# A nanobody against Cmr5, mutation by mutation

The starting design is a 117-residue nanobody that sits against a largely helical face of Cmr5, a CRISPR type III-B/RAMP module-associated protein from Thermoprotei. All structures here are predicted, and every binding outcome is computed from them rather than measured.

Target sequence: MEPKSSSEKEATLYSWAFRTGMIMLRQLEQIYGDNADKRLYTQLLTLRSEELPARFRRQLANMLIEMRPGEISFPPEVREERIWSIDEYYRYSTAILAGFYDAIRKWREDKEKEKQKESEGGAPSG

Starting nanobody: QVQLQESGGGLVQPGGSLRLSCAASGSNIEGYVVGWYRQAPGKQREPVAISFSATYIRYAEPVKGRFTISRDNAQNKVYLQMNSLKPEDTAVYYCWLMPIETDESSWGQGTQVTVSS

This is the structural model for those sequences.
């Protein structure tokens, strides 16, 4: 078994964040409707402002526990107690944030497609 | 199971260009992280370009500005445009995909790129 390369770990973190972001958006939509994306984005601003790896990881864990603790598992790179190097911090935090931001973009695109289908399905929507 | 087939490799002079293509079958690549790796003789396989999404793409430092990854979801293909090729780009190039829903990678068989006078 070959260990994952650094780029594969980045991709795993990105994919995990994307999937997790979509779960969070579904939950937030139940409360905030079409403003779900703004609510997630606000939490991501707090996460992005962290300058230290340990604080970034702690804030991420807090965000996830508050949202859906029983349905979201942490990837090994987030759970491990090892201190991230500066290079790891840059790469992993960037991948995680990109995954969440892309989840927001995908959710917005899906909402736009739903509105377009309603318009094309007649007046009122089909 | 996604099956990958690379094409477009060959022999090219320094400064030349090649376009690699990777045809995927068995699944739609829209839900995948896609990329290219390369392996030169006697060296470890290394990433060249990874497209996490349409808006998040990473390139290895030696290829920045010269190589461009792209995808065509409608034709289920991934591309690598390689310009200003150098002898050190000589390697077997592998197409790589990872589904966003899982983290199981799929690899192509590779295509040889040789940059020589």
């Amino acid at each position: 078994m070959e260990p994952k390369s650094s780029s594969e770990k980045e991709a795993t973190l990105y994919s995990w964040a994307f999937r997790t972001g979509m779960i969070m958006l579904r939950q937030l939509e139940q409360i905030y409707g079409d403003n779900a994306d703004k609510r997630l984005y606000t939490q991501l601003l707090t996460l992005r402002s962290e300058e230290l790896p340990a604080r970034f990881r702690r804030q991420l864990a807090n965000m996830l526990i508050e949202m859906r603790p029983g349905e979201i598992s942490f990837p090994p790179e987030v759970r491990e107690e090892r201190i991230w190097s500066i290079d790891e911090y840059y790469r992993y935090s960037t991948a995680i944030l990109a995954g969440f931001y892309d989840a927001i973009r995908k959710w917005r695109e899906d909402k736009e497609k739903e509105k377009q289908k309603e318009s094309e399905g007649g007046a009122p929507s089909g | 199971q996604v099956q990958l087939q690379e094409s477009g490799g060959g022999l090219v002079q320094p400064g030349g260009s090649l376009r690699l293509s990777c045809a995927a079958s068995g699944s739609n690549i829209e839900g995948y992280v896609v990329g290219w790796y390369r392996q030169a003789p006697g060296k470890q396989r290394e990433p060249v370009a990874i497209s996490f999404s349409a808006t998040y793409i990473r390139y290895a430092e030696p290829v920045k500005g010269r190589f461009t990854i792209s995808r065509d979801n409608a034709q289920n293909k991934v591309y690598l445009q390689m310009n200003s090729l150098k002898p050190e780009d000589t390697a077997v190039y592998y197409c790589w995909l990872m589904p966003i829903e899982t983290d199981e990678s799929s690899w192509g068989q590779g295509t040889q790129v040789t940059v020589s006078s």

Residues are numbered sequentially along each chain, not by an antibody scheme. In the binder's CDR2, F52 lies against target E10, A11 and Y14, and Y56 against target Y14, T94, A95 and A98. Binder S53 and T55 hydrogen-bond to target D102 and R105 respectively, while binder R58 forms a salt bridge with target E10.

In CDR3, W96 and M98 cover target A11, and I100 rests on target S15 and F18, its backbone hydrogen-bonded to target R19. V33 of CDR1 meets target Y14, and framework P47 meets target S7.

## Round 1: E101A

Binder E101, in CDR3, only grazes target R19, and alanine removes its charge. Against the starting design, the E101A variant is predicted to bind tighter.

A101 is just as marginal a neighbor of R19, so the contacts do not explain the gain. This variant becomes the working design.

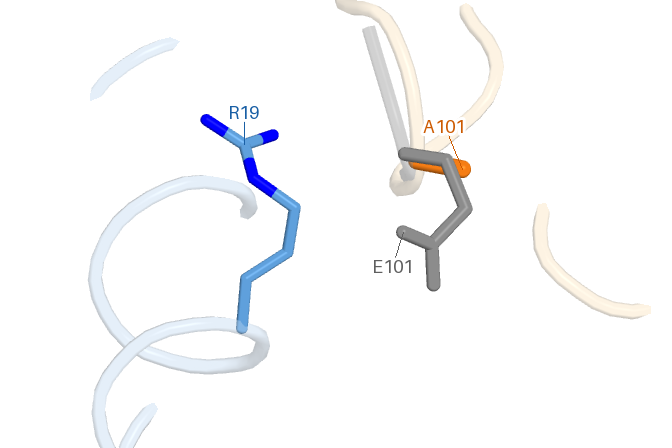
E101A beside target R19, with the old side chain gray, the new one orange and the target blue. These views use one predicted model apiece and draw its polar contacts as dashes; the description keeps to bonds found in a majority of the models.

## Round 2: M98Q

Binder M98 lies against target A11 and T12; glutamine is similar in length but polar. The sequence containing M98Q is predicted to bind more loosely and is set aside.

Q98 keeps the A11 contact and hydrogen-bonds to the backbone of T12. Meanwhile, binder D103 gains contact with target T12 but loses its hydrogen bond to target S15. In this loop, the exchange may cost more than it returns.

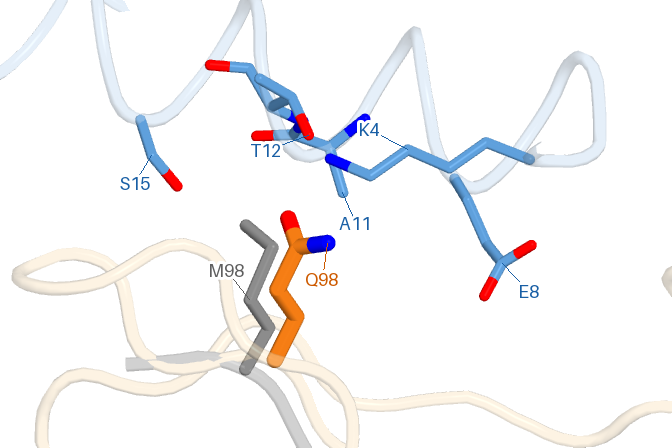
M98Q among target E8, A11, T12 and S15.

## Round 3: Y56W

In the working design, binder Y56 covers target Y14, T94, A95 and A98 and hydrogen-bonds to target E10. Put simply, tryptophan here is expected to make the binder stick far less tightly.

No reliable bound arrangement emerges. The larger indole may fit this patch poorly, and it lacks the tyrosine hydroxyl. Y56 stays.

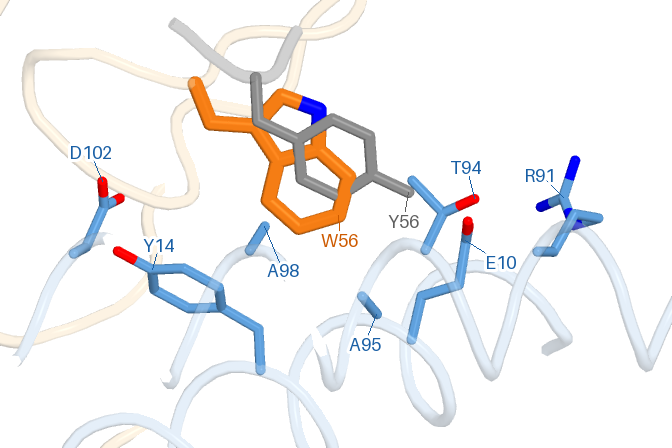
Y56W with target E10, Y14, T94, A95 and A98.

## Round 4: G31F, M98Q and D103E

Binder G31 has no lasting target contact. M98 touches target A11 and T12, and D103 hydrogen-bonds to target S15 and pairs with target R19. The calculations indicate that G31F, M98Q and D103E together disfavor complex formation.

The variant cannot be placed with confidence and is dropped. Replacing glycine with a bulky ring could strain CDR1, but M98Q is already unfavorable alone, so the cause is unresolved.

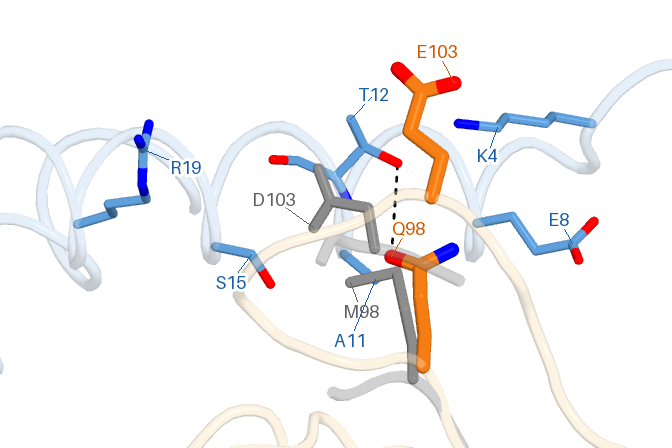
M98Q and D103E near target A11, T12, S15 and R19.

## Round 5: D103E

Made alone, D103E lengthens the binder's acidic partner for target S15 and R19 by a methylene. The variant and the working design are predicted to bind about equally.

E103 preserves the hydrogen bond and salt bridge and also touches target T12, while the backbone of binder I100 gains a hydrogen bond to target S15. Either acid seems able to serve R19, and the added contacts bring no clear benefit. The working design keeps D103.

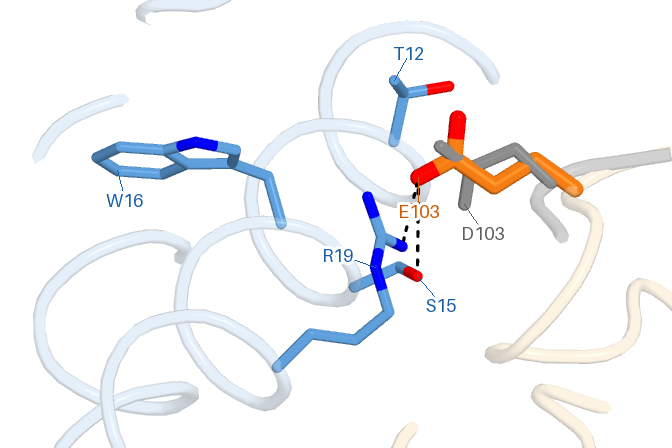
D103E with target T12, S15, W16 and R19.

## Round 6: S105K

Binder S105 brushes target E8, and lysine puts a long, positive side chain there. The sequence containing S105K is computed to bind more loosely and is not kept.

A salt bridge to E8 might seem likely, but no dependable model of the complex supports one. The site may have too little room for lysine.

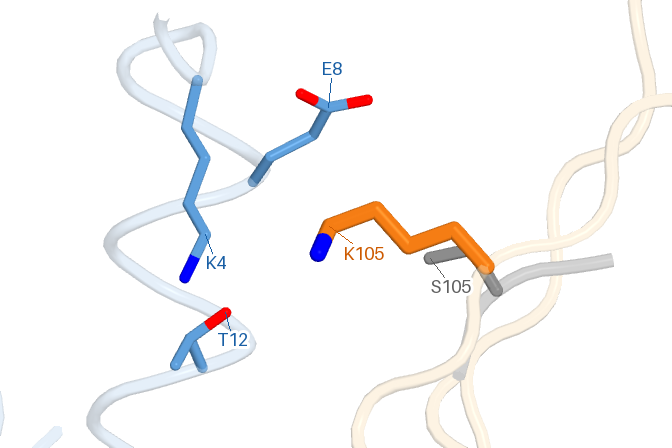
S105K near target K4, E8 and T12.

## Round 7: R58G

Binder R58 lies against target E10 and R91, forming a salt bridge with the former while close to the like charge of the latter. Removing the side chain with R58G is predicted to make the binder stick far less tightly.

The binding geometry becomes uncertain. The salt bridge and packing probably outweigh any repulsion, and glycine may also loosen the backbone. R58 stays.

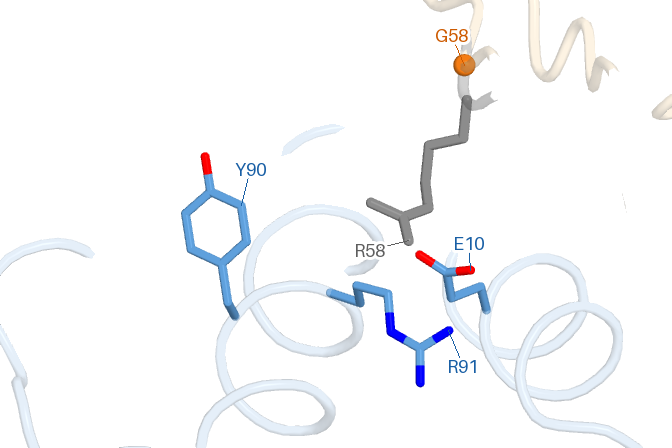
R58G with target E10, Y90 and R91.

## Round 8: F52A, S53T and Y56S

These mutations remove the binder rings that share target Y14 and add a methyl group to S53, the hydrogen-bond partner of target D102. The calculations indicate that the combination strongly disfavors complex formation.

No convincing complex results, and the set is discarded. Lost aromatic packing is a plausible cause, though none of these mutations is tested alone.

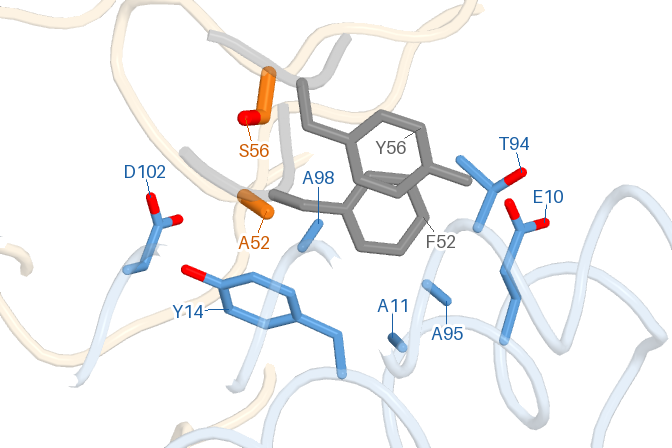
F52A and Y56S, laid onto the earlier design's pose, with target E10, A11, Y14, T94, A95 and A98.

## Round 9: I50T, F52N and Y56W

Binder I50 skims target S7, F52 covers target E10, A11 and Y14, and Y56 spans target Y14 and the patch around A95. The first two become polar and the third grows. Against the working design, this variant is predicted to bind far more weakly.

Its placement is unresolved, and it is dropped. Y56W alone causes a large loss, so little can be inferred about its companions.

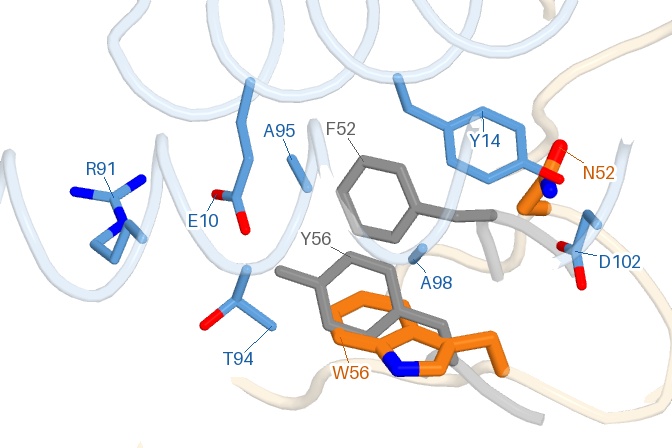
F52N and Y56W, overlaid on the earlier design's pose, with target E10, Y14, T94, A95 and A98.

## Round 10: I50E, M98L and S105L

Binder I50, lightly touching target S7, becomes acidic. Leucine replaces both M98, which lies on target A11 and T12, and S105, at the edge of target E8. The resulting sequence is expected to bind much more loosely and is set aside.

There are no trustworthy new contacts to inspect. A partly buried charge or an ill-fitting leucine could be responsible.

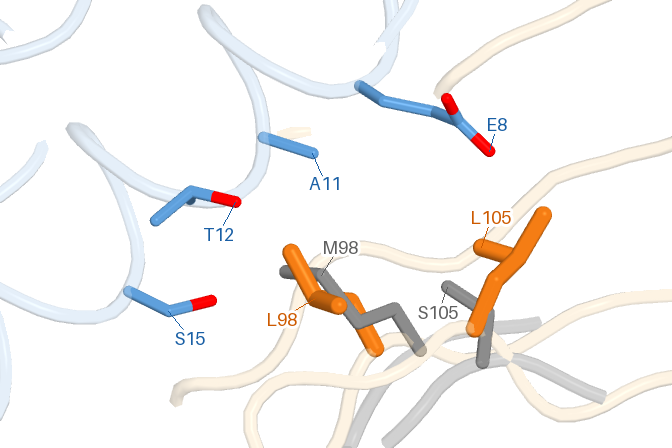
M98L and S105L with target E8, A11, T12 and S15.

## Round 11: I50E, F52I and I100V

Glutamate again replaces binder I50 near target S7, and F52 gives up its ring on target E10, A11 and Y14. Valine shortens binder I100, which rests on target Y14, S15 and F18. In short, these mutations are predicted to make the binder stick far less tightly.

The model settles on no clear binding mode. Reduced hydrophobic coverage and the new charge may both contribute, and none of the mutations is kept.

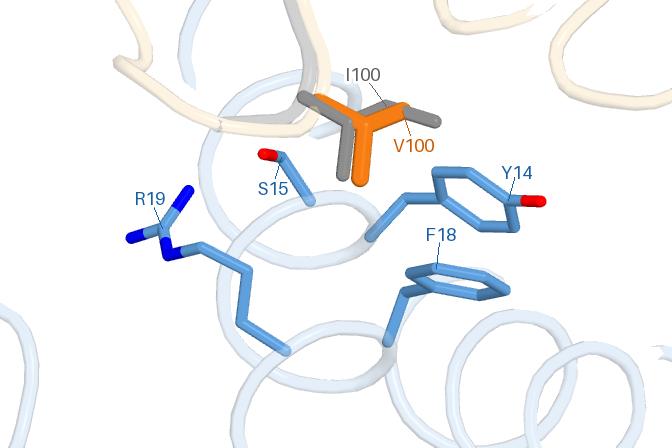
I100V with target Y14, S15, F18 and R19.

## Round 12: Y56R

Arginine replaces the binder ring lying across target Y14, T94, A95 and A98. The calculations indicate that Y56R strongly disfavors complex formation.

Its contacts cannot be assigned reliably, and Y56 stays. Since both a flexible cation and a larger aromatic fare badly, this patch appears to prefer tyrosine's particular size and shape.

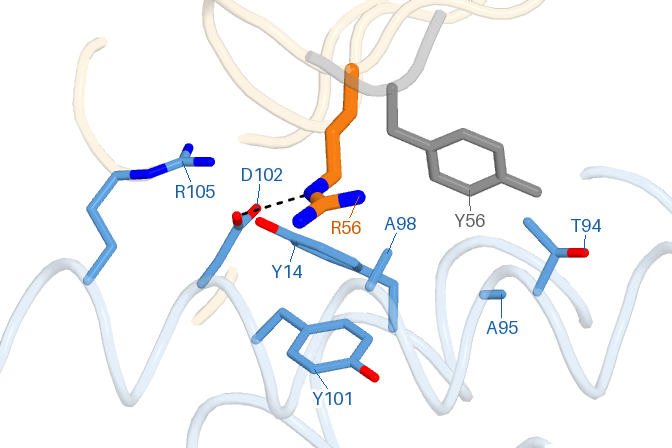
Y56R with target Y14, T94, A95, A98 and D102.

## Round 13: M98Q, P99N and D103E

Binder M98 touches target A11 and T12, P99 has no persistent target contact, and D103 engages target S15 and R19. Against the working design, the variant with M98Q, P99N and D103E is predicted to bind far tighter, and it becomes the new working design.

Q98 touches target A11 and hydrogen-bonds to the backbone of target T12. E103 lies against T12 and keeps the R19 salt bridge, without the S15 hydrogen bond. N99 still has no steady partner. Elsewhere, binder V33 gains contact with target A11 and binder S105 hydrogen-bonds to target E8, while binder I100 loses target F18.

Alone, M98Q is unfavorable and D103E neutral. Replacing the rigid proline may let CDR3 accommodate them better, but P99N is never isolated, so the credit belongs to the combination.

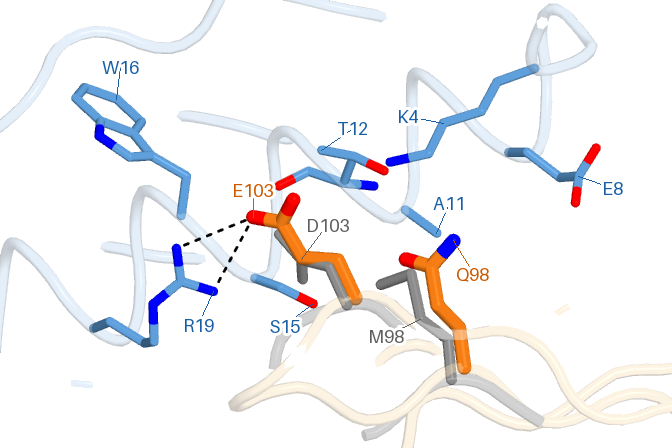
M98Q and D103E with target E8, A11, T12, S15 and R19.

## Round 14: I50F

Binder I50 scarcely reaches target S7, and phenylalanine adds bulk. The sequence containing I50F is predicted to bind much more loosely, so I50 stays.

F50 does rest against S7, but the hydrogen bonds from binder Y37 to target S7 and from binder S105 to target E8 disappear. The ring probably wins its contact by disturbing more useful ones.

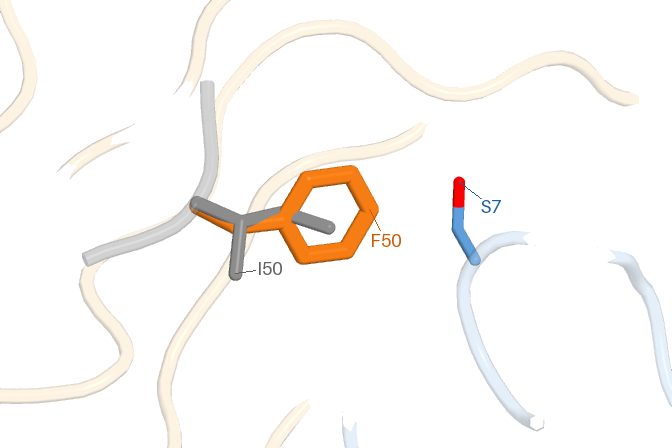
I50F beside target S7.

## Round 15: F52I, Y56W and E103K

These mutations alter both binder rings at target Y14 and reverse the charge of E103, the partner of target R19. Together they are expected to make the binder stick far less tightly and are not adopted.

No credible bound structure emerges. Lysine may be repelled by R19, but Y56W, damaging alone in an earlier design, could suffice to explain the loss.

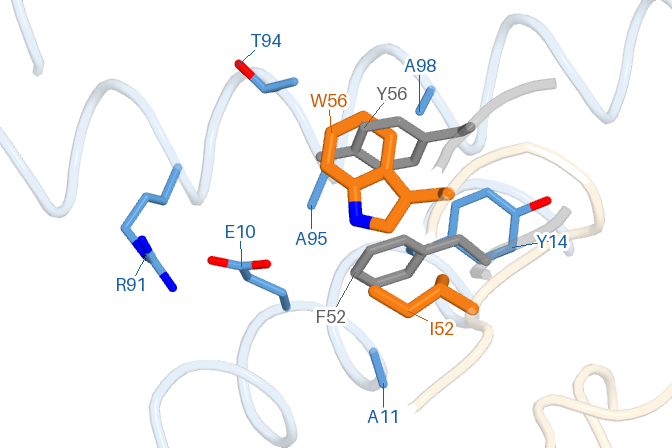
F52I and Y56W with target E10, A11, Y14, T94, A95 and A98.

## The final design and what Cmr5 wants

The best design is that of round 13, carrying M98Q, P99N, E101A and D103E, all in CDR3. It is predicted to bind far better than the starting design, with moderate confidence in the modelled interface.

Final nanobody: QVQLQESGGGLVQPGGSLRLSCAASGSNIEGYVVGWYRQAPGKQREPVAISFSATYIRYAEPVKGRFTISRDNAQNKVYLQMNSLKPEDTAVYYCWLQNIATEESSWGQGTQVTVSS

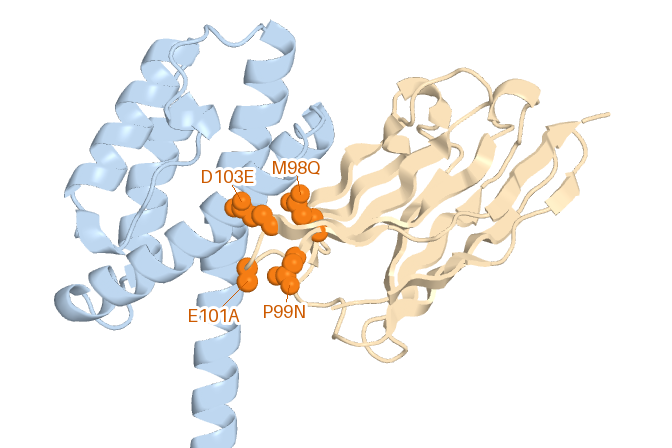
The final complex, with the target pale blue, the binder pale orange and side chains that differ from the start as orange spheres.

The predictions favor an intact CDR2: tyrosine at binder position 56 across target Y14, T94, A95 and A98, and arginine at 58 opposite target E10. The favored design also keeps F52 on target Y14, I100 on target S15, and the small hydroxyl residues S53 and T55 near target D102, although none is tested singly.

In CDR3, the predictions favor alanine at 101 and the combination of Q98, N99 and E103, which offers a hydrogen bond to the backbone of target T12 and an acid to target R19. They disfavor tryptophan or arginine at binder position 56, glycine at 58, phenylalanine at 50, lysine at 105, and glutamine at 98 introduced alone.